Nanobody mutations against a Flavobacterium plasmid stabilization protein

Target, a plasmid stabilization protein from Flavobacterium: MKIIWSKTSRLTLNEIINYIESNFGYLTAEKYYFSVVEAVENIGLNPELFPLFNVDEEIRRAVVKKKTVLYYKVFQNDIILLAFYDVRKGEHKL

Starting nanobody (VHH): EVQLVESGGGVVQPGRSLRLSCAASGFTIDDYAMHWVRQAPGKGLEWIGNINFIGHPGYNPSLKSLVTISRDDSTNTLYLQMNSLRAEDTAIYYCARSKDSYGGGRGAILDYWGKGTLVTVSS

The two are predicted to dock like this:
């Protein structure tokens, strides 16, 4: 299956990575980024790994790194990444 | 055909600023990590930094206060802003694409390179 990064997923991950870099430095932010990428690749290998969050829209919620969640869906044999959020700040409605 | 074309090089005085451009064609720049690398006369390649596919920049620690990497996805163009230029910044500057779409930092394998643009910092 192909992994498609939506504009919102790129933007929201970038915001998390910027926060980590500002508070913990570049090397920590880089490690965090690649850990998230690894988790995304694992979803690619098993798209139903995480439970449905929204049954009507078939959106799944994954805890991909500690305090970071990913919303994604499977559509037409593609995996569409929708958004990343920091669980401590609350999650925005999709 | 993948192509990378650098521009904006030339002779500049010490202490001045310069912005280099890298026009990309044959692929969409925001799908890859894009890198800047330079080579001073008689020296090896020096990694300057990158911008990963989500738009987060990374820099060589020795250069990070002097450089900024950005991109404009609408024009498919990568930029390198250099400030407070010194004679040791004289080099050929290359833009390059990471082979892996997600990129790697300093150790990334770079599969496509531009021809380079020469920057000479001279009084």

The site was a largely helical face of the target, with R10, L13, N14, I17, N18 and E21 along one stretch, Y26, E30, Y33, F34, V37 and E41 along the next, and I3 and W5 contributed by a strand. Residues are numbered sequentially along each chain, without an antibody scheme.

In the starting design, CDR1 met target R10 through a backbone hydrogen bond from D30 and a salt bridge from D31, while framework R71 put a like charge near that arginine. In CDR2, N52 lay against target Y33, F53 against target W5, R10 and Y33, and I54 against target L13, N14 and Y33. Binder H56 reached toward target E21, and Y102 of CDR3 sat by target W5.

The structures and binding outcomes described here were all computed, and none was measured. Each round mutated the parent, meaning the best design up to that point.

1. H56Y, in CDR2, ranked far lower than the starting design. The histidine had hydrogen-bonded to target N14, N18 and E21 while resting against I17. With tyrosine, the nanobody could not be placed reliably on the target. The longer side chain may have been a poor fit where a compact, polar ring had sat.

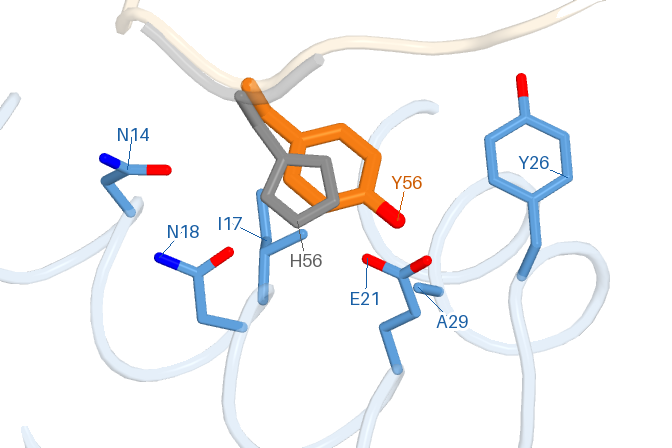
H56Y near target N14, I17, N18 and E21, with the old side chain in gray, the new one in orange and target residues in blue. Dashes in these pictures mark polar contacts in a single prediction; the text counts only contacts that most of the models share.

2. S101Q, in CDR3, came out ahead in the prediction and was carried forward. Neither serine nor the longer glutamine made a lasting contact with the target, so the contacts did not explain the gain.

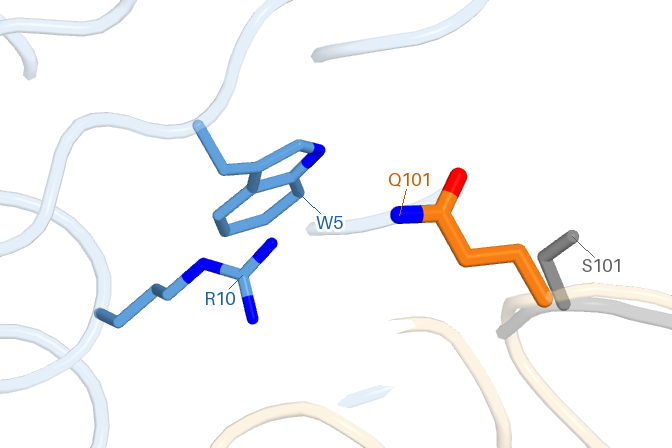
S101Q, with target W5 and R10.

3. Y102W, in CDR3, was predicted to diminish binding sharply. The tyrosine had packed against target W5 and V37, with a hydrogen bond to W5 and a backbone hydrogen bond to Y33. The variant had no dependable bound model. Tryptophan is broader and lacks the hydroxyl, which suggested that an aromatic ring alone was not enough here.

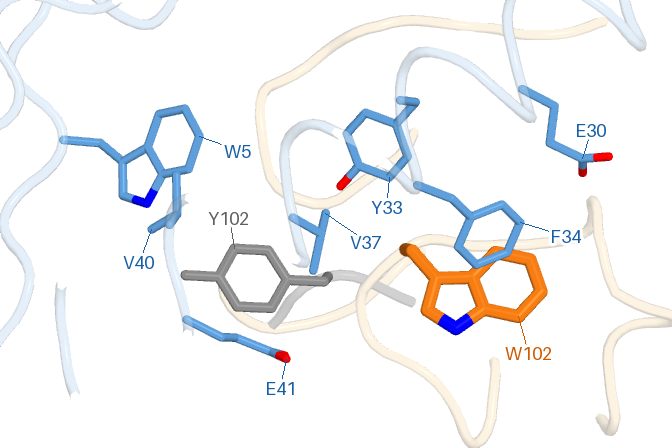
Y102W among target W5, Y33, V37 and E41.

4. D30E, in CDR1, ranked about level with the parent and was not kept. Aspartate and glutamate each made a backbone hydrogen bond and a salt bridge with target R10. The flexible arginine apparently accommodated an acid of either length.

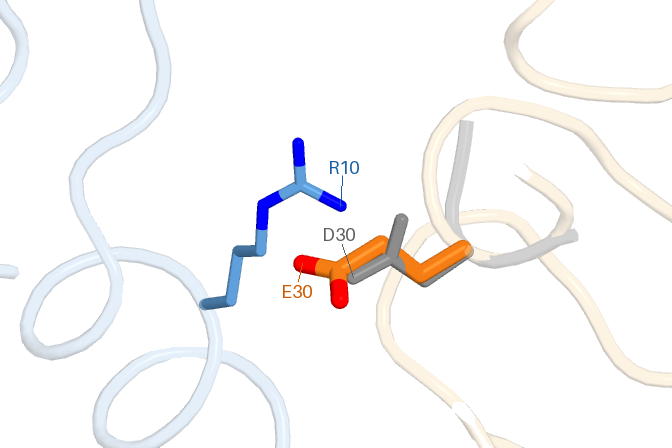
Binder D30E beside target R10.

5. D31P in CDR1, with F53L and I54Y in CDR2, fell far behind in the prediction. Binder D31 had paired with target R10, while F53 and I54 had covered the patch around target W5 and Y33. No trustworthy pose remained. Proline removed a charge, leucine removed a ring and tyrosine added bulk, but their effects could not be separated.

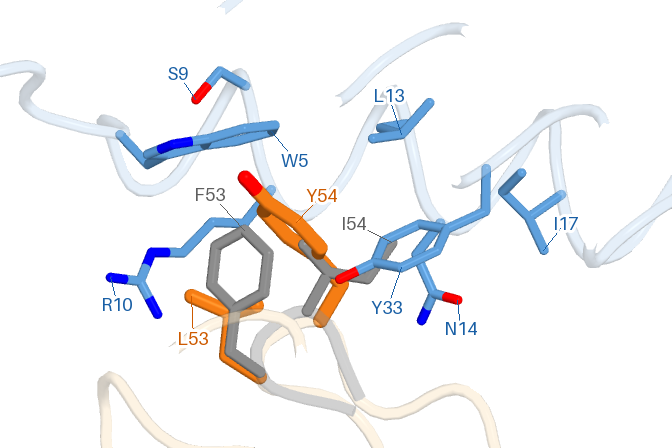
I54Y and F53L overlaid on the parent's pose, with target W5, R10, L13 and Y33.

6. D30N in CDR1, with N52R and G55A in CDR2, was far inferior by the score. In the parent, D30 had formed a salt bridge with target R10, N52 had leaned on target Y33, and G55 had grazed target N14. The variant's placement was uncertain. Lost charge pairing, a bulky arginine or a stiffer loop could each have contributed.

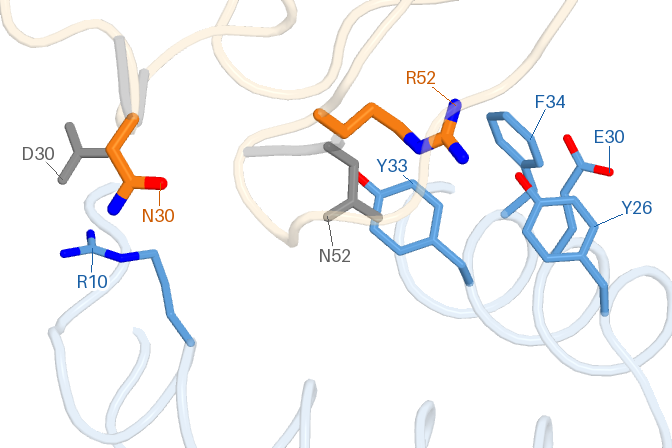
N52R and D30N, with target R10, E30 and Y33.

7. I54L, in CDR2, left predicted binding essentially unchanged, and isoleucine stayed. Leucine packed against the same target residues: W5, R10, L13, N14 and Y33. This hollow seemed to accept either branched hydrocarbon side chain of that size.

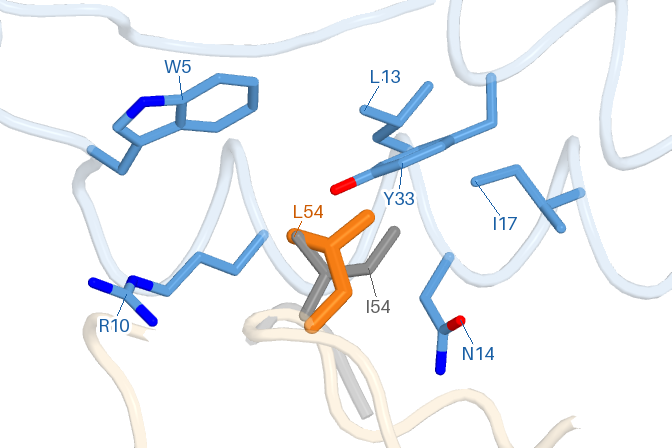
I54L against target W5, R10, L13, N14 and Y33.

8. I54W ranked far below the parent. Isoleucine had nestled among target L13, Y33 and their neighbors, whereas the tryptophan variant yielded no convincing complex. Its large, rigid indole was probably too much for the space that isoleucine and leucine had filled.

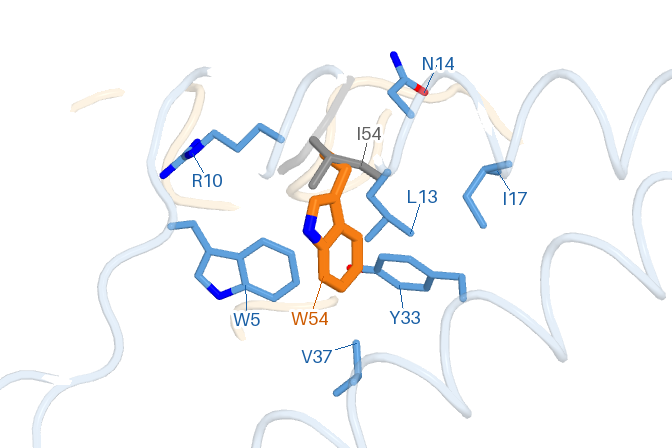
I54W overlaid on the parent's pose, with target W5, L13, N14 and Y33.

9. F53D and H56L in CDR2, with Q101L in CDR3, were predicted to diminish binding greatly. Binder F53 had lain against target W5, R10 and Y33, H56 had hydrogen-bonded to target N18 and E21, and Q101 had no steady partner. The model did not settle on a pose. Giving up aromatic packing and polar bonds together was a plausible cause, though no single mutation could be blamed.

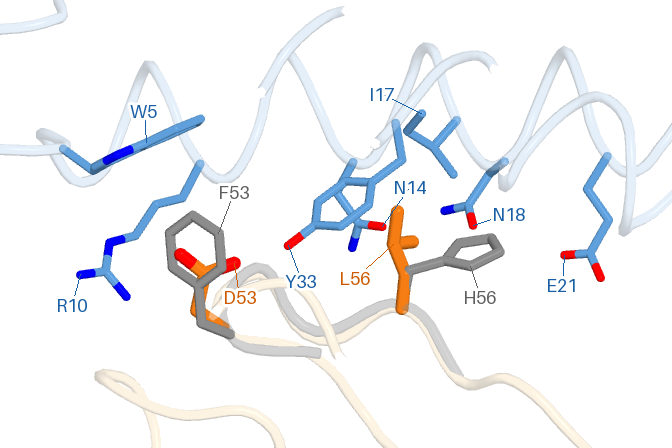
H56L and F53D overlaid on the parent's pose, with target W5, N18, E21 and Y33.

10. I54Q came out far behind the parent in the prediction. No reliable arrangement replaced the isoleucine's packing. Glutamine is not much larger, so the likelier problem was burying a polar amide against target W5, L13 and Y33.

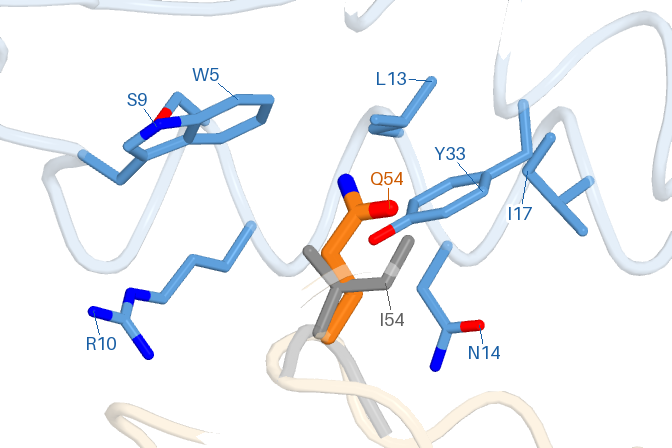
I54Q overlaid on the parent's pose, with target W5, R10, L13 and Y33.

11. I54M ranked much lower than the parent. Methionine still touched target R10, L13 and Y33, but no longer W5 or N14. Elsewhere, binder D30 lost its salt bridge to target R10, and binder N52 and H56 lost their packing on target Y33 and E21, respectively. Hydrophobicity alone appeared insufficient, perhaps because a flexible, unbranched chain seated the loop less well.

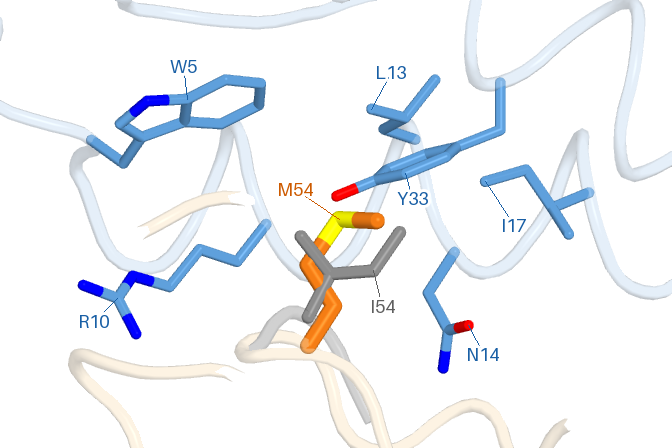
I54M among target W5, R10, L13, N14 and Y33.

12. H56F and G58L in CDR2, with L110M in CDR3, roughly tied with the parent by the score and were not kept. Phenylalanine packed against target I17, E21 and A29 without the histidine's hydrogen bonds. Leucine reached target E30 and F34, where glycine had only brushed target Y26, and binder position 110 stayed out of steady contact. Binder Y59 and K64 gained contacts with target Y26. Target R10 lost both its salt bridge to binder D30 and its closeness to binder R71. New packing may have offset the lost polar bonds.

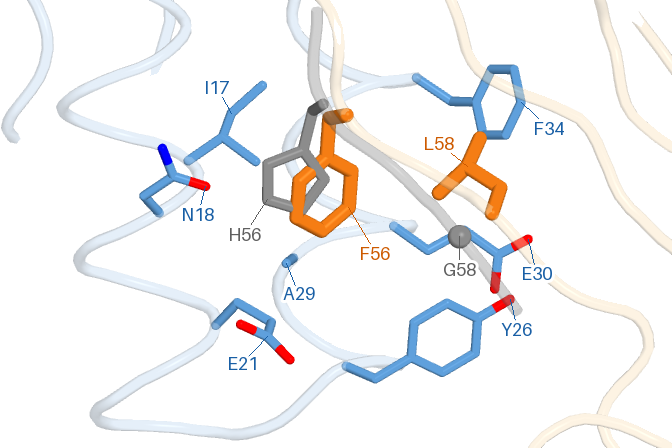
H56F and G58L, with target I17, E21, Y26, E30 and F34.

13. G104S, in CDR3, was predicted to boost binding and joined S101Q in the parent. Glycine had scarcely reached target F34, whereas serine packed against both Y33 and F34, although binder I54 lost its contact with target Y33. A small side chain probably helped by filling a gap beside those rings.

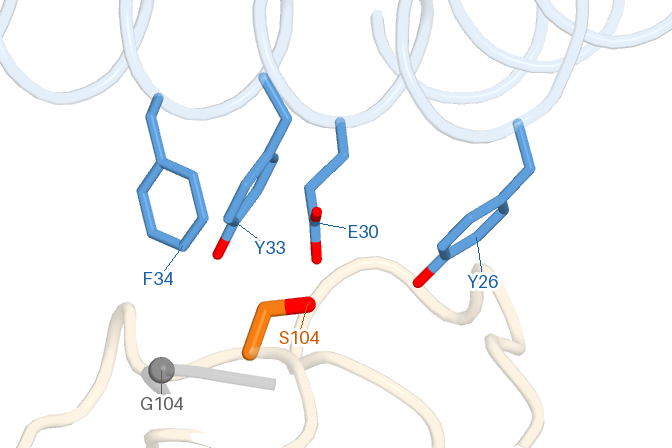
G104S beside target Y33 and F34.

14. H56Y, now in the parent carrying Q101 and S104, ranked lower. This time a pose was available: tyrosine kept the packing on target I17, N18 and E21 and the hydrogen bond to E21, and added contact with Y26, but lost the hydrogen bond to N18. Binder I54 gained a backbone hydrogen bond to target N14. Despite the added contacts, histidine was preferred to tyrosine in both backgrounds, possibly for its smaller size.

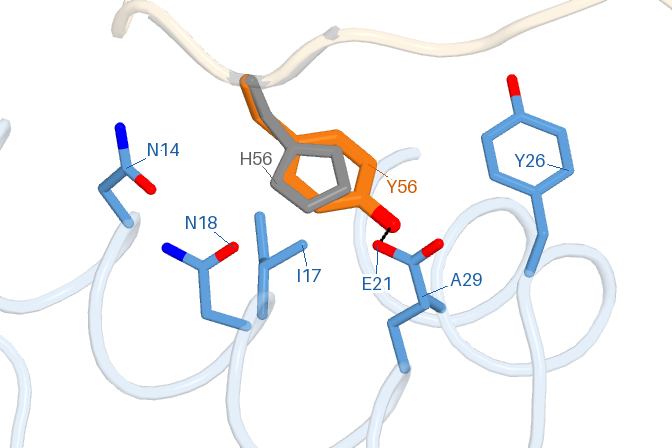
H56Y, with target N14, N18, E21 and Y26.

15. G58K, in CDR2, was far inferior to the parent by the score. Lysine replaced a glancing contact at target Y26 with a salt bridge to target E30. Binder I54 regained target Y33, while binder S104 lost target F34. An exposed salt bridge often yields little, and this one may not have repaid the cost of accommodating a long, charged chain.

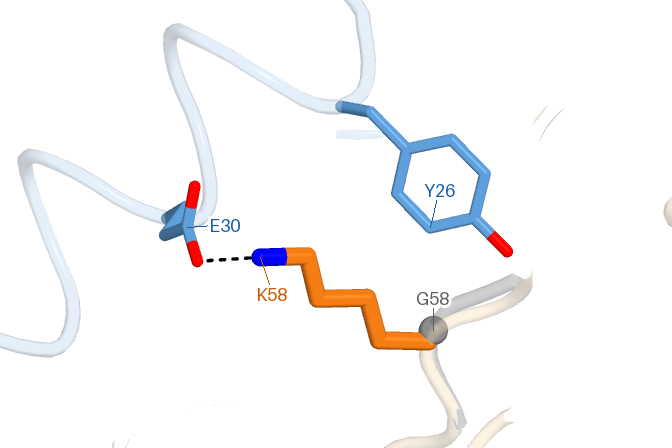
G58K near target Y26 and E30.

16. G55W and H56E in CDR2, with G103R in CDR3, ranked far lower. The glycines had only skimmed target N14 and Y33, respectively, and the histidine had hydrogen-bonded to target N18 and E21. No credible pose emerged. Crowding at either glycine site, or repulsion between the new glutamate and target E21, might have been responsible.

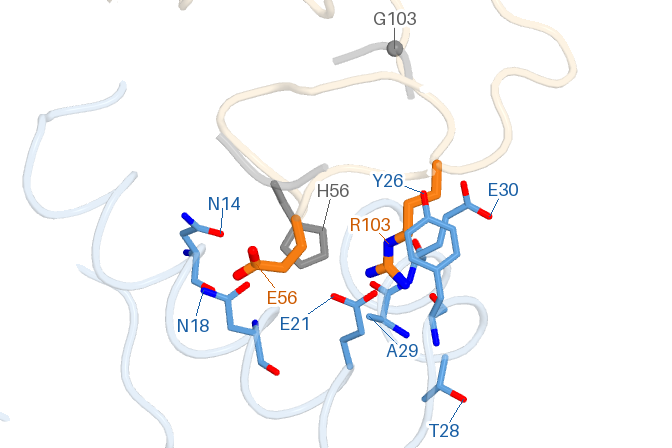
H56E and G103R overlaid on the parent's pose, with target N18, E21, Y26 and E30.

17. D31H, F53L and Y102R, one in each CDR, came out behind in the prediction. Histidine lost the salt bridge and hardly met target R10. Leucine kept target W5 and a backbone hydrogen bond to R10, but no longer packed against R10 or Y33. Arginine retained only target V37, giving up the tyrosine's hydrogen bonds and its packing on W5. Binder I54 regained target Y33, but contacts thinned at all the mutated positions, so the cost may have been shared.

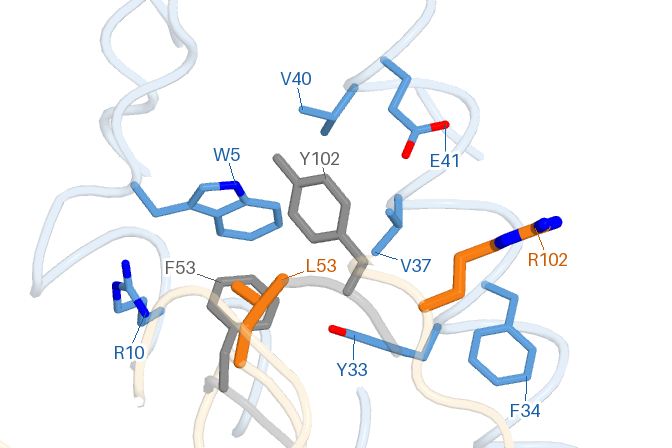
Y102R and F53L, with target W5, R10, Y33 and V37.

18. F53Y and G55M in CDR2, with S104F in CDR3, were predicted to diminish binding severely. Binder F53 had packed against target W5, R10 and Y33, G55 had lightly touched target N14, and S104 had fitted against target Y33 and F34. The variant could not be positioned with confidence. Every mutation added bulk, which suggested crowding without showing where.

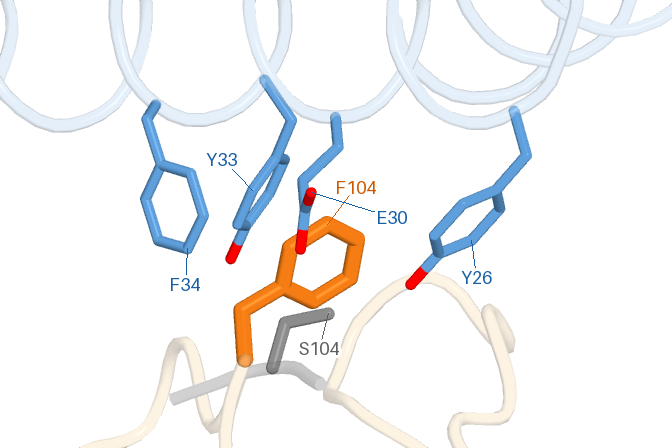
S104F near target Y26, E30, Y33 and F34.

19. D30E in CDR1, with P57T and G58A in CDR2, ranked higher, and all three were kept. Glutamate held the backbone hydrogen bond to target R10 but not the salt bridge. Threonine grazed target E21 where proline had grazed target Y26, and alanine packed against Y26, which glycine had barely reached. Binder I54 regained target Y33. Binder N52 and F53 lost packing on target Y33 and R10, respectively, and binder H56 lost its hydrogen bond to target N18. D30E alone had been neutral in an earlier parent, which hinted at the CDR2 pair, but neither was isolated.

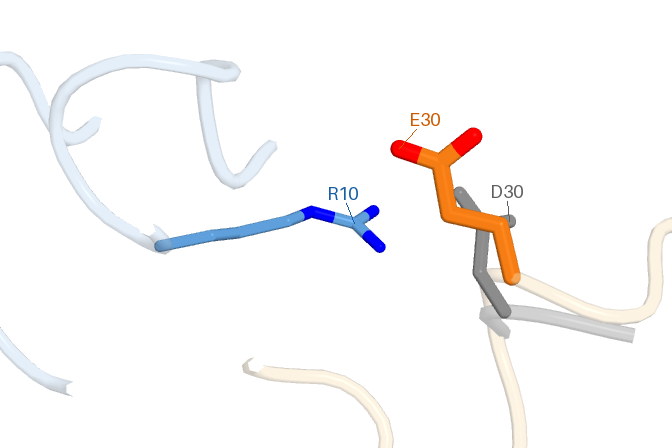
Binder D30E, with target R10.

The best design overall carried D30E, P57T, G58A, S101Q and G104S: EVQLVESGGGVVQPGRSLRLSCAASGFTIEDYAMHWVRQAPGKGLEWIGNINFIGHTAYNPSLKSLVTISRDDSTNTLYLQMNSLRAEDTAIYYCARSKDQYGSGRGAILDYWGKGTLVTVSS

It ranked far higher than the starting design, and its interface was predicted with confidence.

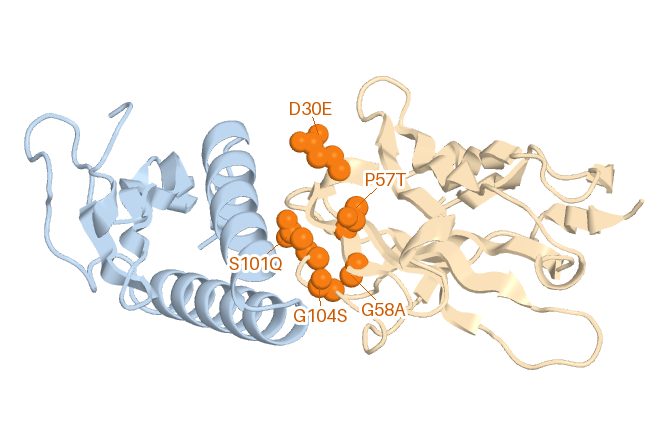
The whole final complex, with the target in pale blue, the binder in pale orange and side chains that differ from the start as orange spheres.

The predictions favored an interface carried by binder F53, I54 and Y102 around target W5, L13, Y33 and V37. Position 54 needed a medium-sized, branched hydrophobic side chain: isoleucine or leucine served, while tryptophan, glutamine and methionine ranked far lower. Tyrosine suited position 102, where it combined packing with hydrogen bonds. Phenylalanine at 53 and the D31 salt bridge to target R10 also appeared worth keeping, though both were replaced only in combinations. Either acid was accepted at binder position 30. Histidine at 56 supplied a hydrogen bond to target E21 and outranked tyrosine, while phenylalanine broke even in the company of other mutations.

Around that core, the predictions favored small additions: serine at 104 against target Y33 and, as part of a combination, alanine at 58 against target Y26. Glutamine at 101 was favored with no contact to explain it. They argued against lysine at 58, tryptophan at 102 and the combinations that put large side chains at binder positions 55, 103 or 104.